Reading a nanobody interface on an enamine/imine deaminase

The target was an enamine/imine deaminase, or possibly one domain of it. The site lay mainly on helices, with loop residues along its edge, and mixed charged side chains with nonpolar patches. The binder was a 116-residue nanobody. Every structure and every statement about binding here came from computational prediction, not measurement.

Target sequence: MKKVINTNLAPKAIGPYSQAIMLEDLLFASGQIAIDPKKGEIVEGGIEAQTSQVMENIKNILSAAEMDFSNIIKTTIFLTDLNNFSLVNDIYGGYFTKEPPARSCVEVSRLPKGALIEIEVIAQK

Starting nanobody: EVQLVESGGGLVQAGGSLRLSCAASGSIAGSKLLGWYRQAPGKQRVVVASIFSDGLIEYSNSVKGRFTISRDNAKNTVYLQMNSLKPEDTAVYYCWLISDKNKVYWGQGTQVTVSS

The two are predicted to dock like this:
């Protein structure tokens, strides 16, 4: 039986999706963009600030499922400009001190609300 | 604006110890994430030790049990105690942090060379 995961500490769902769904010990989280959940707006400061906010949003969704970054088994990174990959990689990598998860990174034409980066995760308890 | 300056690197024989320091020009209290990366010759920069905002400390498997990260908020300093050093630990070590305002800061790096 699937279970809806939600928290006020990450951007609320504003459409036909859940922040995350948990099936047994597997968590499937919606892709996160750099919205500050208190303000409802994408953070200022470009790709570095956006990457940091995305990781914070993921942290809060994981915490709502009683997980942390070590539980992540797969990430998918969507960028509007692959020239940013090295900067994103440096910040992203700081959250995976142990073995990093499987990863895809791709360039896309656009992301919601003009975001520069979106990251979705699959985690296991 | 925060500047990070590493010190304490150098040449050491295998089995030896070094203590790295990272002095910040501003407060490190409230940092979302802070820690140490290293970059071995010809390799990509990788994280070796981290302190998360809730105080959780994590180490990469390659250094766990040999390295200890710590912080002194009153001195705005992060430390990396490196024991039982191996030639594989030879790298430039970088201090880094993400502030409570989502700003990312990197040090200039300090060289650690472990001879066999």
């Amino acid at each position: 039986m699937k279970k809806v995961i939600n928290t006020n500490l990450a951007p609320k769902a504003i459409g036909p999706y859940s922040q995350a769904i948990m099936l047994e010990d597997l968590l499937f989280a919606s892709g996160q963009i750099a919205i500050d959940p208190k303000k409802g707006e994408i953070v200022e400061g470009g790709i570095e600030a956006q990457t940091s906010q995305v990781m914070e949003n993921i942290k809060n969704i994981l915490s709502a499922a009683e997980m942390d970054f070590s539980n992540i088994i797969k990430t998918t990174i969507f960028l509007t400009d692959l020239n940013n990959f090295s900067l994103v990689n440096d910040i992203y990598g700081g959250y995976f001190t142990k073995e990093p998860p499987a990863r895809s990174c791709v360039e896309v034409s656009r992301l919601p609300k003009g975001a520069l980066i979106e990251i979705e995760v699959i985690a296991q308890k | 604006e925060v500047q990070l300056v590493e010190s304490g690197g150098g040449l050491v024989q295998a089995g030896g110890s070094l203590r790295l320091s990272c002095a910040a020009s501003g407060s490190i209290a409230g940092s979302k994430l802070l820690g140490w990366y290293r970059q071995a010759p010809g390799k990509q920069r990788v994280v070796v030790a981290s302190i998360f905002s809730d105080g959780l400390i994590e180490y990469s498997n390659s250094v766990k049990g040999r390295f200890t990260i710590s912080r002194d908020n009153a001195k705005n300093t992060v430390y990396l105690q490196m024991n039982s050093l191996k030639p594989e630990d030879t790298a430039v070590y970088y201090c880094w942090l993400i502030s409570d305002k989502n700003k990312v800061y990197w040090g200039q790096g300090t060289q650690v060379t472990v001879s066999s």

Residues are numbered sequentially along each chain, not by an antibody scheme, and replacements always refer to the binder. At the start, the binder's framework residues Tyr37, Val47 and Trp106 met the target around Asp90, Gly94 and Thr97. Of the three binding loops, CDR1 lay against the target's Gly94 and Tyr95, CDR2 reached its Tyr95, Thr97 and Lys98, and CDR3 covered its Glu48, Ala49, Ser52, Gln53 and Ile91. This design was the first running best.

The first candidate, K32Y in CDR1, was predicted to diminish binding sharply. The binder's Lys32 had only grazed the target's Gln53 and Glu56, yet with tyrosine no reliable pose emerged. A flexible positive side chain may suit that acidic neighborhood better than a rigid ring.

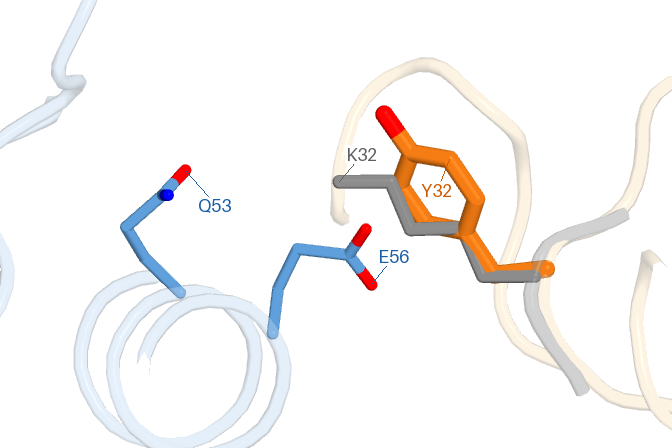
K32Y overlaid on the earlier pose near target Gln53 and Glu56, with the old side chain gray, the new one orange and target residues blue. Throughout, dashed lines are the polar contacts of just the one model drawn; the discussion ignores those that don't recur across predictions.

E58D in CDR2 with V104I in CDR3 ranked worse. The binder's Glu58 had rested on the target's Thr97 and Lys98, close to the like charge of its Asp68. Aspartate kept that packing and formed a salt bridge with target Lys98, while isoleucine met target Glu48 and Ile91 as valine had. These contacts did not explain the decline.

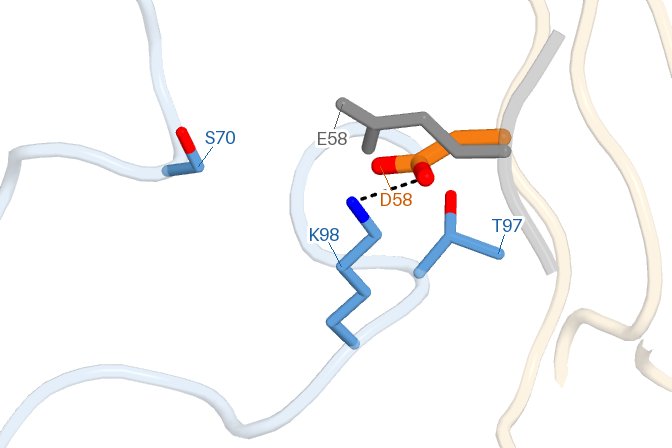
E58D beside target Ser70, Thr97 and Lys98.

The combination of L33Y in CDR1 with S53A and Y59N in CDR2 was strongly disfavored by the calculation. The binder could no longer be placed with confidence. Its Leu33 had sat against target Gly94 and Tyr95, whereas its Ser53 and Tyr59 made only glancing contact. Crowding by the new tyrosine was one possible cause.

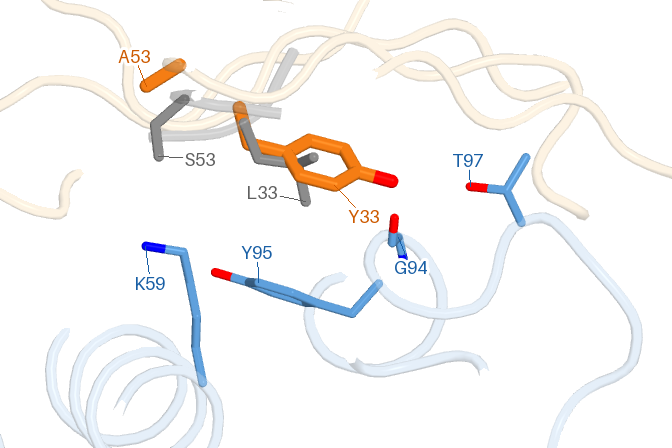
L33Y and S53A on the earlier pose, with target Lys59, Gly94, Tyr95 and Thr97.

With L56E alone, in CDR2, the nanobody was predicted to bind more weakly. Leucine had made no lasting contact, and glutamate brought a negative charge near the target's Asp68, which already had the binder's Glu58 nearby. Repulsion within this acidic cluster may have outweighed new packing between binder Lys32 and target Glu56.

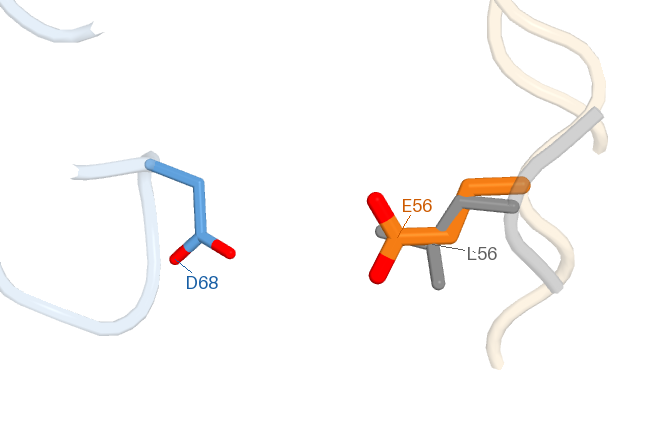
L56E near target Asp68.

S53T, E58K and Y59F, all in CDR2, were together predicted to destabilize the complex severely. The pose became uncertain. Lysine at binder position 58 might have complemented the target's Asp68, but would also have faced its positive Lys98. The effects of the three replacements could not be separated.

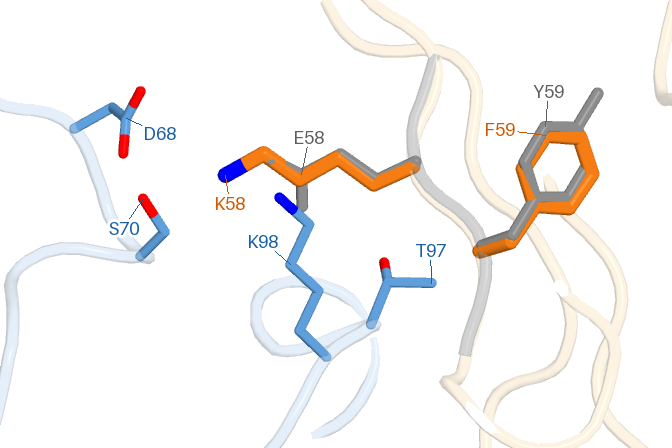
E58K and Y59F on the earlier pose, with target Asp68, Ser70, Thr97 and Lys98.

A candidate carrying L33I, E58Q and Y59F ranked better and became the running best. The binder's Ile33 kept contact with target Tyr95 but not Gly94, and its Phe59 remained peripheral. Its Gln58 still lay on target Thr97 and Lys98, now without a charge opposing Asp68. Binder Lys32 and Leu56 also settled against target Glu56 and Asp68, respectively. Relief of repulsion was a plausible reason, though no replacement was tested alone.

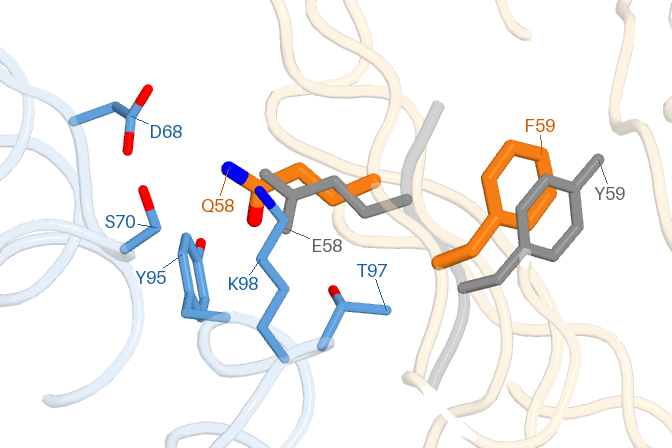
E58Q and Y59F among target Asp68, Ser70, Tyr95, Thr97 and Lys98.

Pairing S53F with L56F in CDR2 was predicted to diminish binding greatly. In the running best, binder Ser53 hydrogen-bonded to target Lys59 and binder Leu56 leaned on target Asp68. With two phenylalanines there was no dependable pose, perhaps because bulky rings fitted poorly among these charged groups.

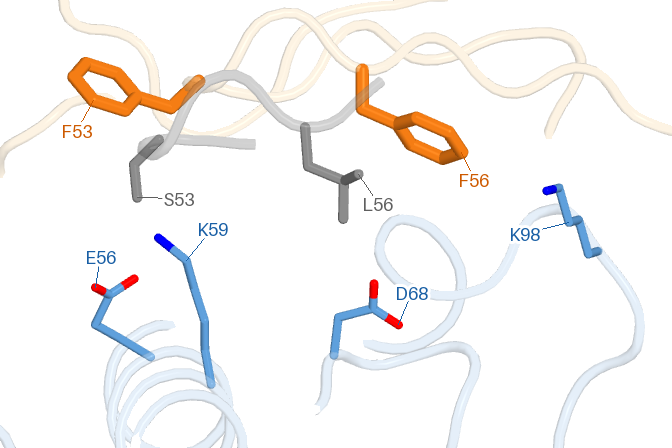
S53F and L56F with target Glu56, Lys59, Asp68 and Lys98.

L56E, this time with F59Y, was favored by the calculation, and both replacements were carried forward. The restored binder Tyr59 only brushed target Thr97 and Lys98, and the new glutamate again sat near the like charge of target Asp68, so the contacts offered no clear reason. Possibly this charge was easier to accommodate once binder position 58 was neutral. A replacement's first result need not hold in a new background.

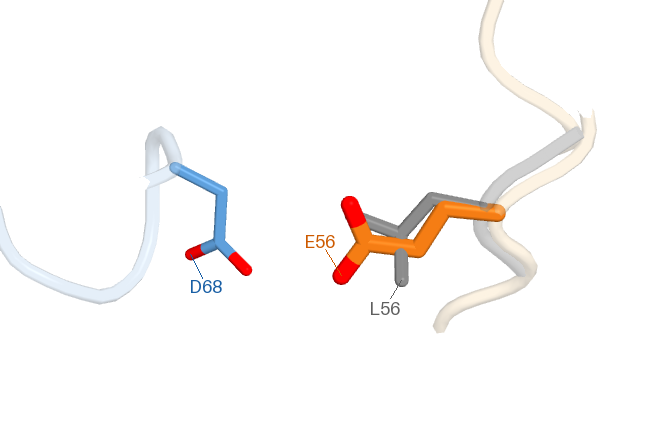
L56E next to target Asp68.

D54H and Y59R in CDR2, with N102R in CDR3, ranked far worse. No convincing pose remained. The changes removed the salt bridge from binder Asp54 to target Lys59, and put a long arginine where binder Asn102 had hydrogen-bonded to target Ser52 and Gln53. Either could have mattered, as could the arginine at binder position 59.

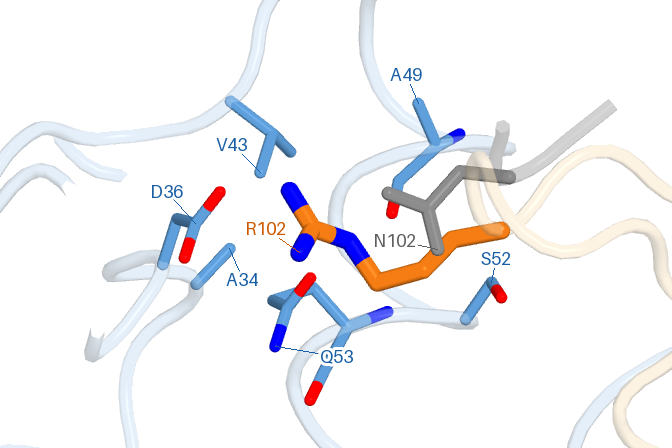
N102R on the earlier pose, with target Ala34, Asp36, Val43, Ala49, Ser52 and Gln53.

D54S by itself was predicted to bind much more weakly. Serine made no sustained contact, so the salt bridge to target Lys59 vanished, and binder Asn102 also slipped off target Ala49. Gains elsewhere, including a salt bridge from binder Lys32 to target Glu56, did not compensate. This suggested that a negative charge facing target Lys59 was an important anchor.

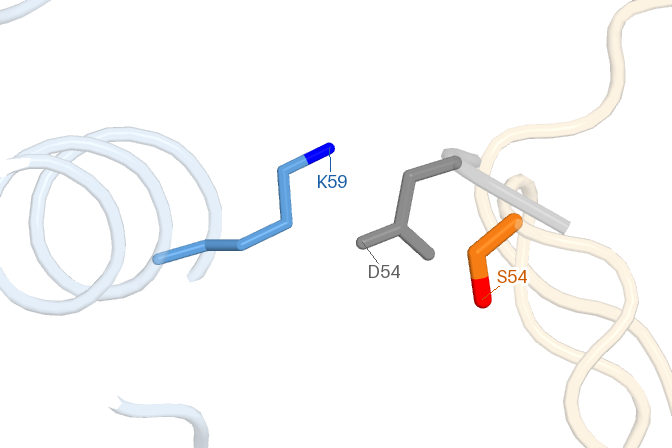
D54S opposite target Lys59.

The single CDR3 replacement N102H was predicted to boost binding substantially, giving a new running best. Histidine preserved asparagine's hydrogen bonds to target Ser52 and Gln53 and its packing on Ala49 and Ser52, and added packing on Gln53. Its flat, polar ring probably covered more of the helix without sacrificing hydrogen bonding. Across the interface, binder Ser53 and Gln58 gained hydrogen bonds to target Glu56 and Asp68, respectively, and binder Asp54 drew against target Lys59, although binder Ile98 left target Tyr95.

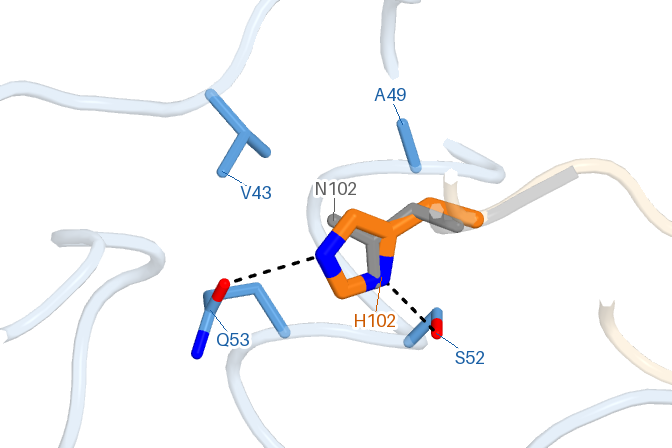
N102H with target Val43, Ala49, Ser52 and Gln53.

S50T in CDR2 plus I98L in CDR3 was predicted to destabilize the complex markedly. Threonine retained serine's contacts with target Thr97 but lost its hydrogen bond to the backbone of Gly94. Leucine met target Ser52 and Ile91 as isoleucine had. Binder Tyr37 also lost its backbone hydrogen bond to target Asp90 and its packing on Gly94. Small shape changes may have unsettled a close fit, despite a new salt bridge from binder Lys103 to target Glu48.

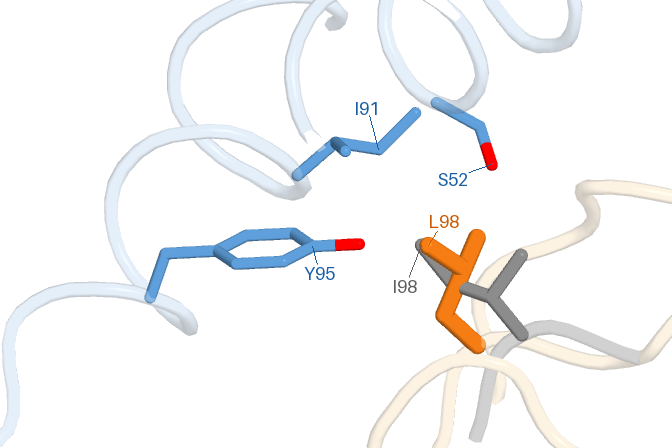
I98L against target Ser52, Ile91 and Tyr95.

The calculation heavily disfavored Q58M. Methionine lay on target Ser70 and Thr97 but could not make glutamine's hydrogen bond to Asp68. Binder Ser50 also lost its hydrogen bond to target Thr97, and packing loosened at binder Asp54 and Trp96. Being neutral was apparently not enough here, and the amide itself seemed to matter.

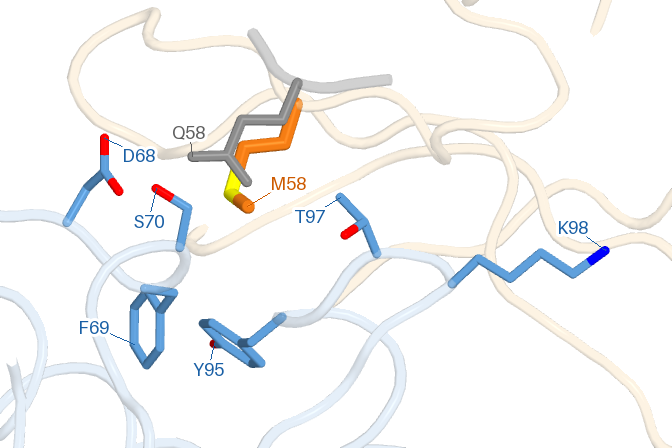
Q58M among target Asp68, Phe69, Ser70, Tyr95, Thr97 and Lys98.

A candidate combining S50T and F52Y in CDR2 with W96M in CDR3 ranked much worse. Binder Thr50 again lacked the bond to target Gly94. Binder Tyr52 hydrogen-bonded to that backbone and to target Thr97, but gave up phenylalanine's packing on target Lys59 and Phe69. Methionine abandoned tryptophan's seat on target Ile91 and Gly94, and the salt bridge from binder Asp54 broke. The new hydrogen bonds seemingly could not offset these losses.

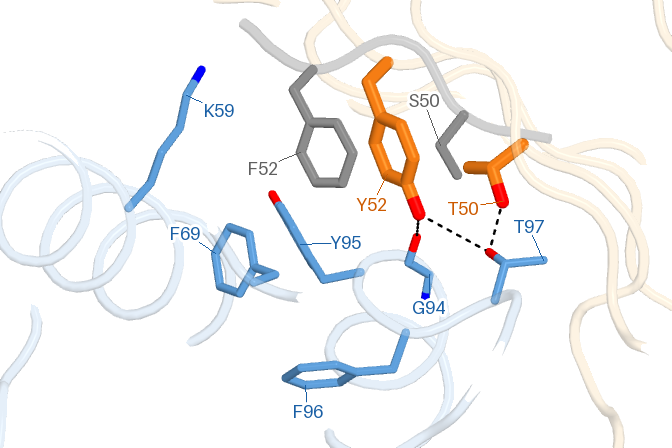
F52Y and S50T with target Lys59, Phe69, Gly94, Tyr95, Phe96 and Thr97.

With S50H, F52Y and S53E in CDR2, the nanobody was predicted to bind far more weakly. Its placement was unreliable. Histidine may have been too large for serine's spot beside target Gly94 and Thr97, and glutamate would have faced target Glu56, previously the hydrogen-bond partner of binder Ser53.

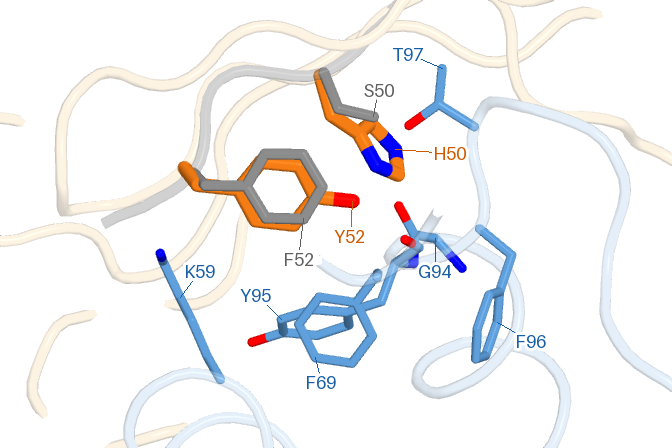
F52Y and S50H on the earlier pose, with target Lys59, Phe69, Gly94, Tyr95, Phe96 and Thr97.

Y59E, W96Q and H102M were jointly predicted to diminish binding steeply. The calculation settled on no trustworthy pose. Losing both the binder's Trp96 ring and its His102 hydrogen bonds probably deprived CDR3 of much of its hold, though the individual costs were unknown.

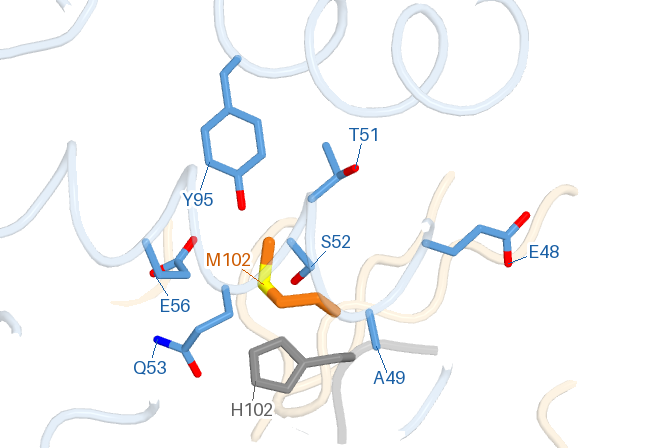
H102M on the earlier pose, with target Glu48, Ala49, Thr51, Ser52, Gln53, Glu56 and Tyr95.

I33P, F52H and Q58N together ranked far below the running best. The binding geometry was again unresolved. Binder Ile33 and Phe52 had both rested on target Tyr95. Proline could have distorted CDR1, histidine offered a more polar ring, and asparagine may have been too short to reach target Asp68.

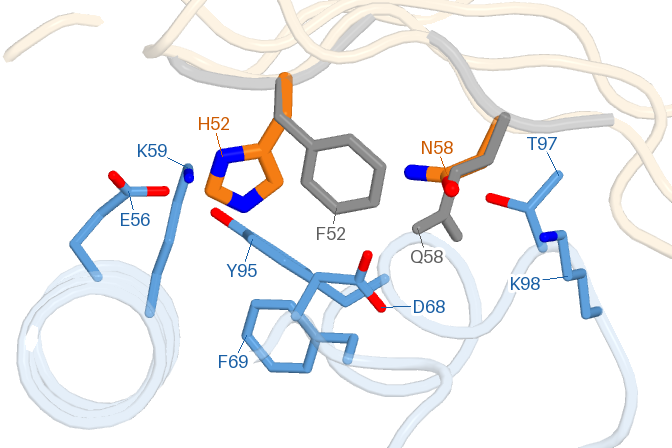
F52H and Q58N on the earlier pose, with target Glu56, Lys59, Asp68, Phe69, Tyr95, Thr97 and Lys98.

The best design overall carried L33I, L56E, E58Q and N102H. It ranked far better than the start, and its interface was predicted with confidence.

Final nanobody: EVQLVESGGGLVQAGGSLRLSCAASGSIAGSKILGWYRQAPGKQRVVVASIFSDGEIQYSNSVKGRFTISRDNAKNTVYLQMNSLKPEDTAVYYCWLISDKHKVYWGQGTQVTVSS

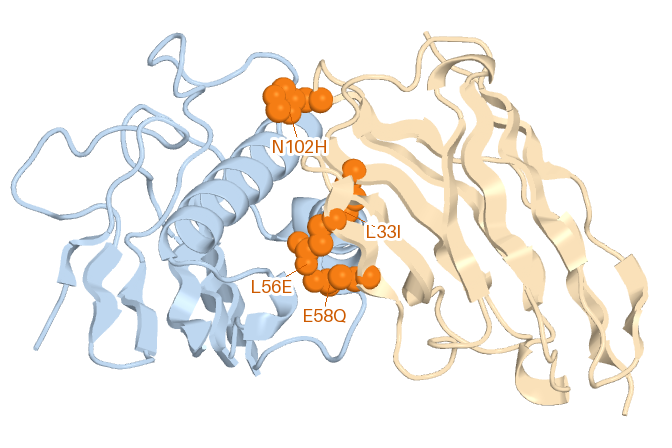
The final complex, with the target pale blue, the binder pale orange and side chains differing from the start as orange spheres.

The predictions favored a nonpolar center surrounded by well-matched polar groups. In the center, binder Ile33 and Phe52 covered target Tyr95, while binder Trp96, Ile98 and Val104 covered target Ile91. Binder Tyr37 and the small Ser50 hydrogen-bonded to the target backbone at Gly94, with binder Val47 and Trp106 packing nearby. Most support for this center came from contacts and combined replacements.

Single replacements gave clearer guidance at the rim. On the binder, the calculation preferred an acid at 54 for target Lys59, glutamine at 58 for target Asp68, histidine at 102 for target Ser52 and Gln53, and lysine over tyrosine at 32 beside target Glu56. It disfavored acids at both binder positions 56 and 58, and every combination that enlarged binder Ser50 or Ser53 or replaced Phe52 or Trp96. Above all, the predictions argued against trading a matched salt bridge or hydrogen bond at the rim for a side chain unable to make it.